# Mutations in a minibinder against ribosomal protein S18-alanine N-acetyltransferase

The target was ribosomal protein S18-alanine N-acetyltransferase from Eubacteriales.

Target sequence: MFAVREIQEGQLEEMAELEQVVFRDPWSLRSLEETFAQDQTLILGAWEEERLVGYLILYHVLEEGEIARIASAPGVRRKGVGSHLFSGLEERCKKKGIQRLLLEVREGNEPARCFYRRQGFQEDGKRRGFYREPAEDAVLMSKDLPVRSAPDHNGK

Starting binder sequence: MKSEKYLLFEPNDDGSATLKFKLAGKSESISEPERKAQKKWVLILRRLRKKLPNYRTKYKPNRLEMIFHPSVDPEEIEKIVEKIINQ

In silico complex, binder last:
Amino acid sequence: MFAVREIQEGQLEEMAELEQVVFRDPWSLRSLEETFAQDQTLILGAWEEERLVGYLILYHVLEEGEIARIASAPGVRRKGVGSHLFSGLEERCKKKGIQRLLLEVREGNEPARCFYRRQGFQEDGKRRGFYREPAEDAVLMSKDLPVRSAPDHNGK
Amino acid sequence: MKSEKYLLFEPNDDGSATLKFKLAGKSESISEPERKAQKKWVLILRRLRKKLPNYRTKYKPNRLEMIFHPSVDPEEIEKIVEKIINQ
Repeated sequence: MFAVREIQEGQLEEMAELEQVVFRDPWSLRSLEETFAQDQTLILGAWEEERLVGYLILYHVLEEGEIARIASAPGVRRKGVGSHLFSGLEERCKKKGIQRLLLEVREGNEPARCFYRRQGFQEDGKRRGFYREPAEDAVLMSKDLPVRSAPDHNGK
Repeated sequence: MKSEKYLLFEPNDDGSATLKFKLAGKSESISEPERKAQKKWVLILRRLRKKLPNYRTKYKPNRLEMIFHPSVDPEEIEKIVEKIINQ
């Protein structure tokens, strides 16, 4: 099964290697380092034993989180890595007070759209011409997260 | 658009426009005026995403930027922002 933990600085090179495998236009190690250093970033990894097999990058401010990047190794994509990453993300979002997740996906990427709907996202609309090479519309999706209900009131 | 301590709107040379929201730094606390301003930001972000979705978001250490495609009319951005700020 997959362990989900926050990425640490020493694991960014492994993320960069996975970027090269997963994306046609991978982020560089320098870009990952700059992203890691930002206070409003949450980066989760998924491990099969000691091998990084997936990750997710969330930018968040206030009550909003935007999923900027999600990746899984080719050999494990249909084995639940994405579901484990989202489960770990939502747990941490509750603690941080993030109430809504946002993402964009290529209109033609039906498998991803199906997956996100199973994760509880709804489609909100489209951004025309958002993606390049090839040009393609983005479908905008969002998921409302449960509000933390009760633990502390007025500071006492 | 009215000037706000936490909000700047800038046209760019390439025809795009950037709306910037100033974030608190690594402070351990945020003042109540800052917290109230940030609540209006959430409303602005959600409304702009719904009405004028053709933008990219860029996160910087002390600010959030929405960078609108040149096809988006800057007056529409300002209209939405001012309506929420003035509520």

All structures and binding effects described here were predicted, not measured.

## Arginine in place of Lys26, proline in place of Gln38, methionine in place of Leu64

The binder's loop residue Lys26 formed a salt bridge with target Asp39, its helical Gln38 lay against target Leu62, and its strand residue Leu64 grazed target Val61. The calculation disfavored this variant. No reliable pose emerged, perhaps because proline disturbed the helix.

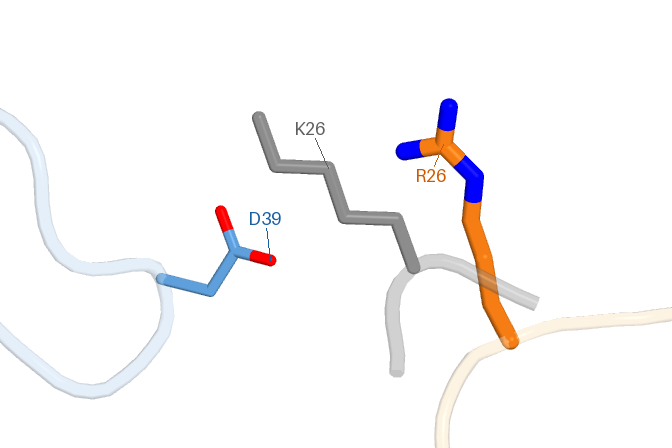
Arginine (orange) in place of Lys26 (gray), overlaid on the parent pose near target Asp39 (blue). Dashes in these pictures mark polar contacts in a single prediction; some don't hold up in repeat predictions, and the text doesn't count them.

## Arginine in place of Leu23

In a binder loop, Leu23 rested on target Val61. This single mutation was disfavored and left the binding mode uncertain. A charged side chain probably suited that nonpolar neighbor poorly.

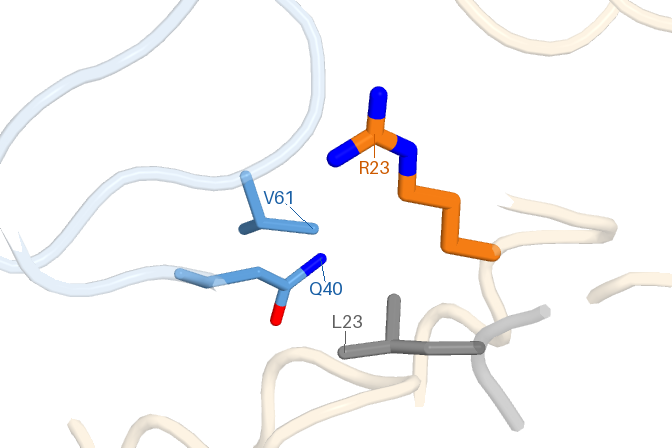
Arginine in place of Leu23, with target Gln40 and Val61.

## Isoleucine in place of Val42, leucine in place of Pro53, valine in place of Thr57

The binder's helical Val42 touched target Leu62 and Glu64. Its loop residue Pro53 made a backbone hydrogen bond to target Arg127, and its strand residue Thr57 hydrogen-bonded to target Glu66.

Favored by the calculation, this variant became the parent sequence. The larger Ile42 also reached target Val61, Leu53 kept the backbone bond, and Val57 only brushed target Glu66. Elsewhere, binder Leu52 gained contact with target Gly125, and binder Tyr59 a backbone hydrogen bond to target Gln38. A closer overall fit may have been responsible.

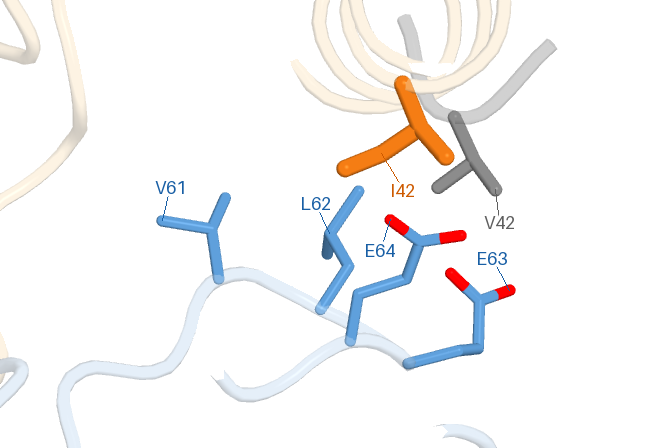
Isoleucine in place of Val42, with target Val61, Leu62 and Glu64.

## Glutamine in place of Leu52, tryptophan in place of Arg56, lysine in place of Val57

Binder Leu52 lay against target Gly125, Lys126 and Leu140. On the following strand, Arg56 contacted target Phe130 and hydrogen-bonded to its backbone, while Val57 skimmed target Glu66. The combination was strongly disfavored. Without a dependable pose, the loss of leucine's nonpolar packing or arginine's hydrogen bond remained only possible causes.

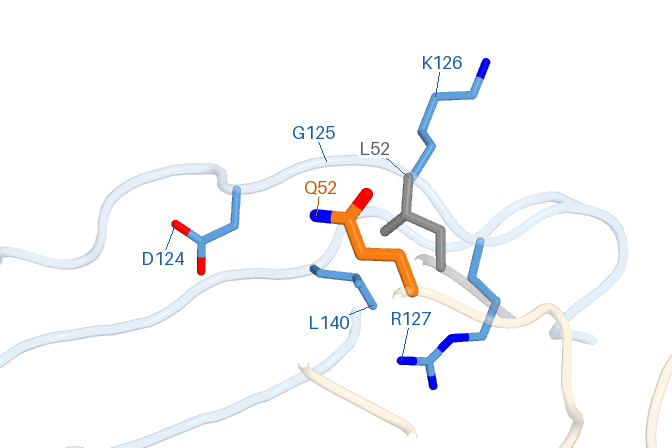
Glutamine in place of Leu52, with target Gly125, Lys126 and Leu140.

## Glutamate in place of Asp13, glutamate in place of Ser29, valine in place of Ile42

The binder's loop residues Asp13 and Ser29 had no stable target contacts, whereas Ile42 touched target Val61, Leu62 and Glu64. The calculation was essentially indifferent, and the parent sequence was retained. Neither glutamate engaged the target, and valine kept all three contacts, suggesting that isoleucine's extra carbon had contributed little to the earlier gain.

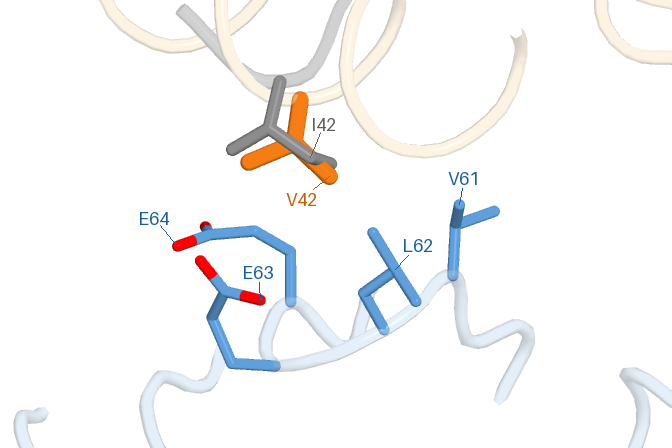
Valine in place of Ile42, with target Val61, Leu62 and Glu64.

## Aspartate in place of Asn54, lysine in place of Arg56, leucine in place of Lys60

Binder Asn54 and Arg56 hydrogen-bonded to the target backbone at Arg128 and Phe130, respectively, and the backbone of binder Lys60 bonded to target Gln40. These mutations were disfavored.

Asp54 added a salt bridge to target Arg128, but Lys56 left target Phe130 for Tyr131, and the backbone bond of Leu60 shifted to target Gln38. Binder Leu53, Tyr55 and Tyr59 each lost a hydrogen bond, which probably outweighed the new charge pair.

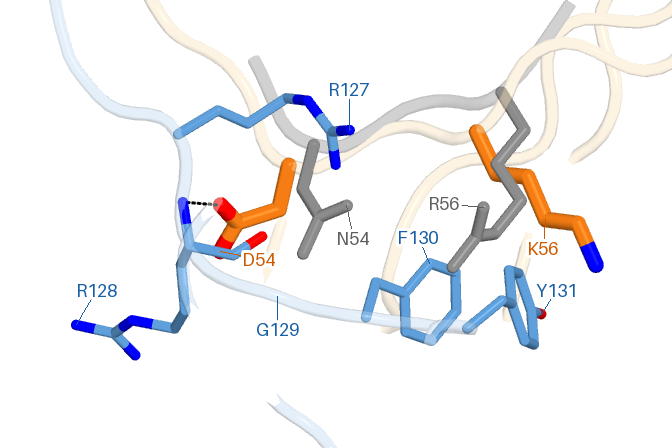
Aspartate in place of Asn54 and lysine in place of Arg56, with target Arg128, Phe130 and Tyr131.

## Arginine in place of Gln38, glutamine in place of Arg49, lysine in place of Leu52

Binder Gln38 touched target Leu62, and binder Leu52 target Gly125, Lys126 and Leu140. The binder's helical Arg49, although near the target's positive Arg100 and Arg127, paired with its Asp124, bonded to its Met141 backbone and lay against its Leu102 and Leu140.

The calculation strongly disfavored the variant, which could not be placed reliably. Removing the salt bridge while putting charges beside two target leucines plausibly contributed.

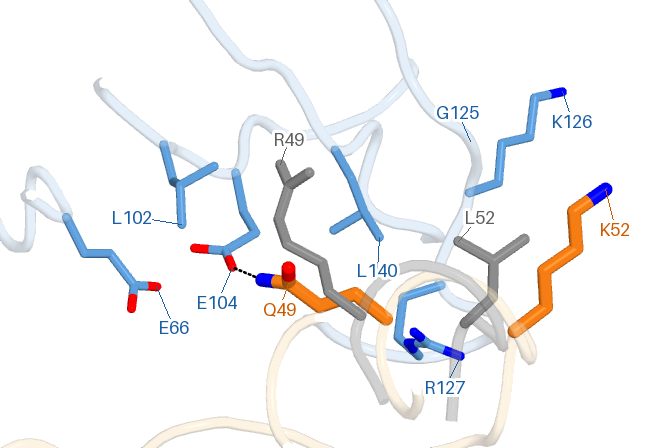
Glutamine in place of Arg49 and lysine in place of Leu52, with target Leu102, Lys126, Arg127 and Leu140.

## Proline in place of Leu53, valine in place of Asn54, histidine in place of Tyr59

Binder Leu53 and Asn54 hydrogen-bonded to target Arg127 and Arg128, respectively. The binder's strand residue Tyr59 bonded to target Gln38 and Glu66 and pressed against target Gln40 and Tyr59. This set was heavily disfavored and yielded no trustworthy complex. Since the starting design had accommodated Pro53, likelier causes were valine's inability to form side-chain hydrogen bonds and histidine's shorter reach.

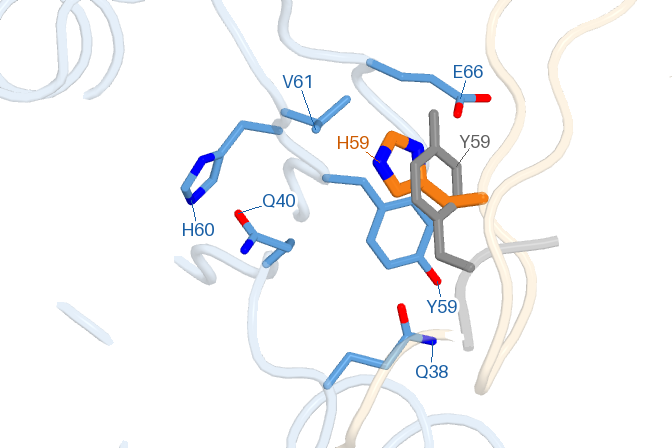
Histidine in place of Tyr59, with target Gln38, Gln40, Tyr59 and Glu66.

## Leucine in place of Gln38

From the binder's helix, Gln38 contacted target Leu62. The calculation strongly favored this mutation, and it was carried forward. Leucine covered both Val61 and Leu62 of the target, probably matching this hydrophobic patch better than a polar amide had. Binder Asn54 also gained contact with target Phe130, while binder Leu23 lost target Val61.

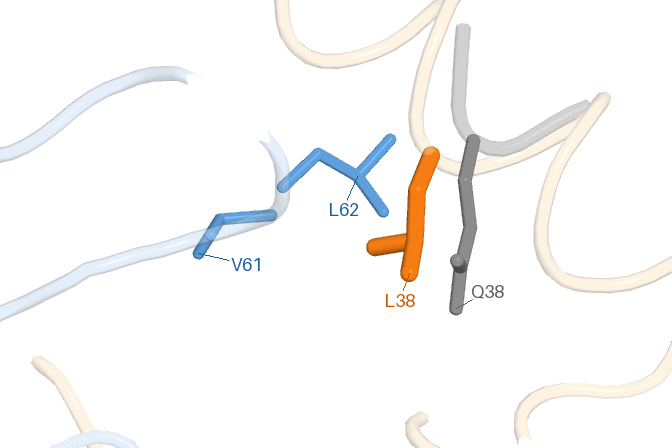
Leucine in place of Gln38, with target Val61 and Leu62.

## Aspartate in place of Lys39, tryptophan in place of Ile42, methionine in place of Leu64

Binder Lys39 lay on target Leu62, binder Ile42 on target Val61, Leu62 and Glu64, and binder Leu64 on target Val61. The variant was strongly disfavored, with no convincing pose. Tryptophan may have overfilled a site that accepted valine or isoleucine, and the nearby target glutamates may have repelled aspartate.

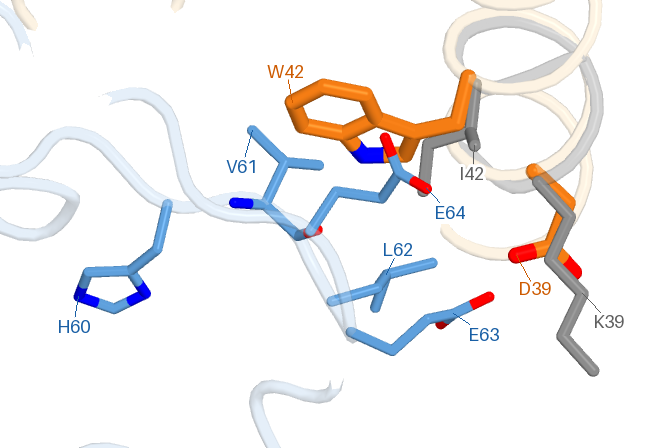
Tryptophan in place of Ile42 and aspartate in place of Lys39, overlaid on the parent pose beside target Val61 to Glu64.

## Phenylalanine in place of Leu23, glutamine in place of Leu38, isoleucine in place of Pro61

Binder Leu23 grazed target Gln40, Leu38 covered target Val61 and Leu62, and the binder's loop residue Pro61 rested on target Gln38. Together the mutations were strongly disfavored by the calculation. Phe23 settled against target Gln40, but Ile61 made only marginal contact and the restored glutamine lost target Val61. Undoing the leucine's benefit probably explained much of the decline.

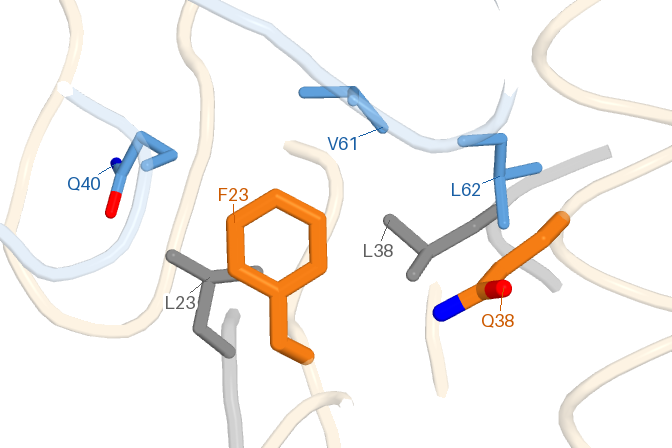
Glutamine in place of Leu38 and phenylalanine in place of Leu23, with target Gln40, Val61 and Leu62.

## Phenylalanine in place of Lys39, glutamine in place of Tyr55, arginine in place of Lys60

Binder Lys39 touched target Leu62. On the binder's strand, Tyr55 lay against and hydrogen-bonded to target Arg127, and the Lys60 backbone bonded to target Gln40. The calculation disfavored this variant by a wide margin. Its pose was unresolved, possibly because no aromatic ring remained against the target arginine.

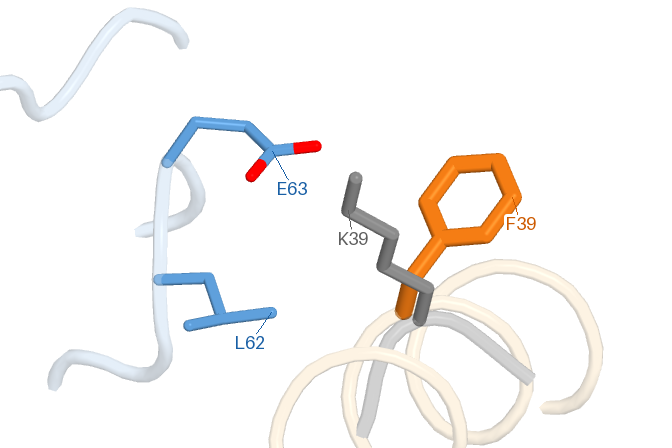
Phenylalanine in place of Lys39, overlaid on the parent pose beside target Leu62 and Glu63.

## Tyrosine in place of Arg35

The binder's helical Arg35 made only glancing contact with target Leu62. The mutation was neither favored nor disfavored and was not retained. Tyrosine made fuller contact with that leucine, but extra coverage here apparently added little.

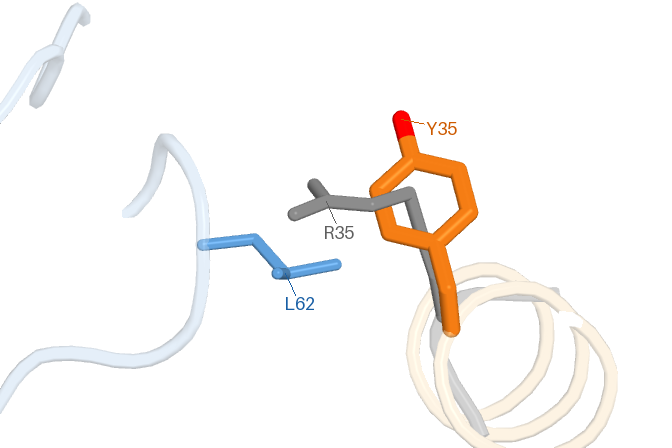
Tyrosine in place of Arg35, with target Leu62.

## Isoleucine in place of Asn54, methionine in place of Arg56, methionine in place of Tyr59

Binder Asn54 and Arg56 both touched target Phe130 and hydrogen-bonded to the backbone of its loop, while binder Tyr59 bonded to target Gln38 and Glu66 and contacted target Gln40 and Tyr59. Strongly disfavored, the variant had no well-defined position on the target. The three nonpolar side chains presumably could not replace the lost hydrogen bonds.

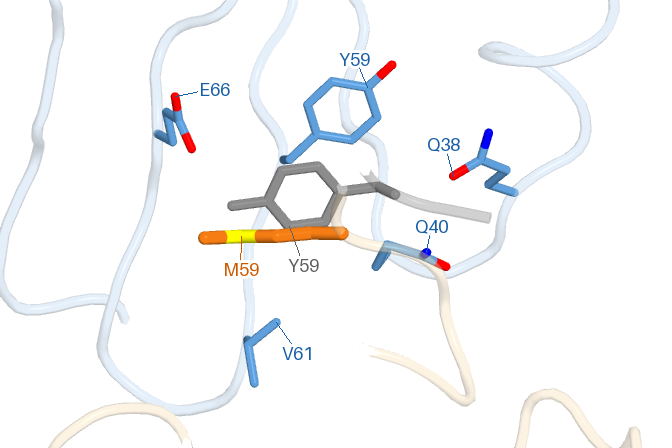
Methionine in place of Tyr59, overlaid on the parent pose with target Gln38, Gln40, Tyr59 and Glu66.

## Histidine in place of Leu45, aspartate in place of His69, glutamate in place of Gln87

The binder's helical Leu45 and terminal Gln87 lacked stable target contacts, and its loop residue His69 hydrogen-bonded to target Arg132. The calculation favored this variant, and all three mutations were kept. Asp69 formed a salt bridge with target Arg132, His45 brushed target Glu64, Glu66 and Leu102, and Glu87 remained unengaged. The charge pair was a plausible cause, although it was not tested alone.

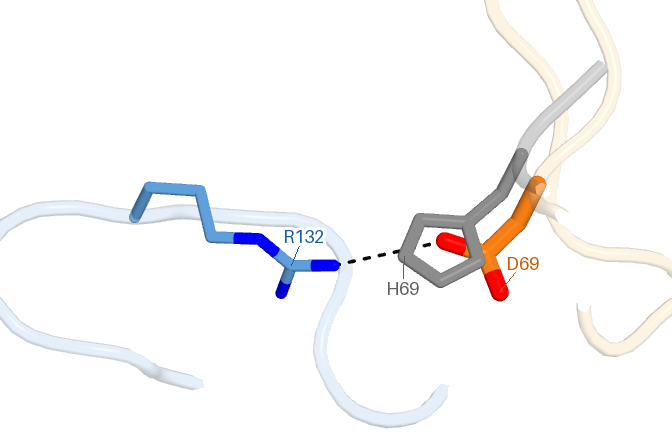
Aspartate in place of His69, with target Arg132.

## The final design and the preferences of the target

The best design carried Leu38, Ile42, His45, Leu53, Val57, Asp69 and Glu87. It had a confidently predicted interface and was strongly favored over the starting design.

Final binder sequence: MKSEKYLLFEPNDDGSATLKFKLAGKSESISEPERKALKKWILIHRRLRKKLLNYRVKYKPNRLEMIFDPSVDPEEIEKIVEKIINE

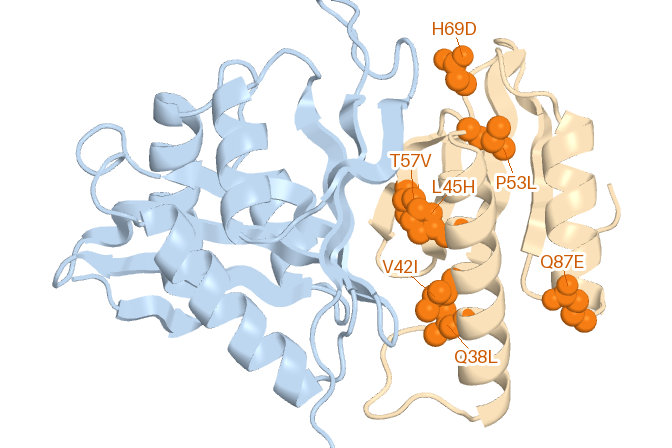
The final complex, with the target pale blue, the binder pale orange and mutated side chains as orange spheres.

The predictions most clearly favored hydrophobic coverage of target Val61 and Leu62 by leucine at binder position 38, accompanied by valine or isoleucine at 42 and leucine at 64. They also favored designs with complementary charges: binder Arg46 against target Glu63 and Glu64, Arg49 against target Asp124, and Asp69 against target Arg132. Along target Gly125 to Phe130, the preferred binders kept a nonpolar Leu52, an aromatic Tyr55 and the hydrogen-bonding Asn54 and Arg56, with Tyr59 bonding to target Glu66 farther along the binder strand.

The calculation disfavored arginine at binder position 23 and, on its own, glutamine relative to leucine at 38. Other warnings came only from combined mutations: proline or arginine at 38, tryptophan at 42, polar residues at 52, loss of Arg49 or Tyr55, and nonpolar replacements at 54, 56 and 59.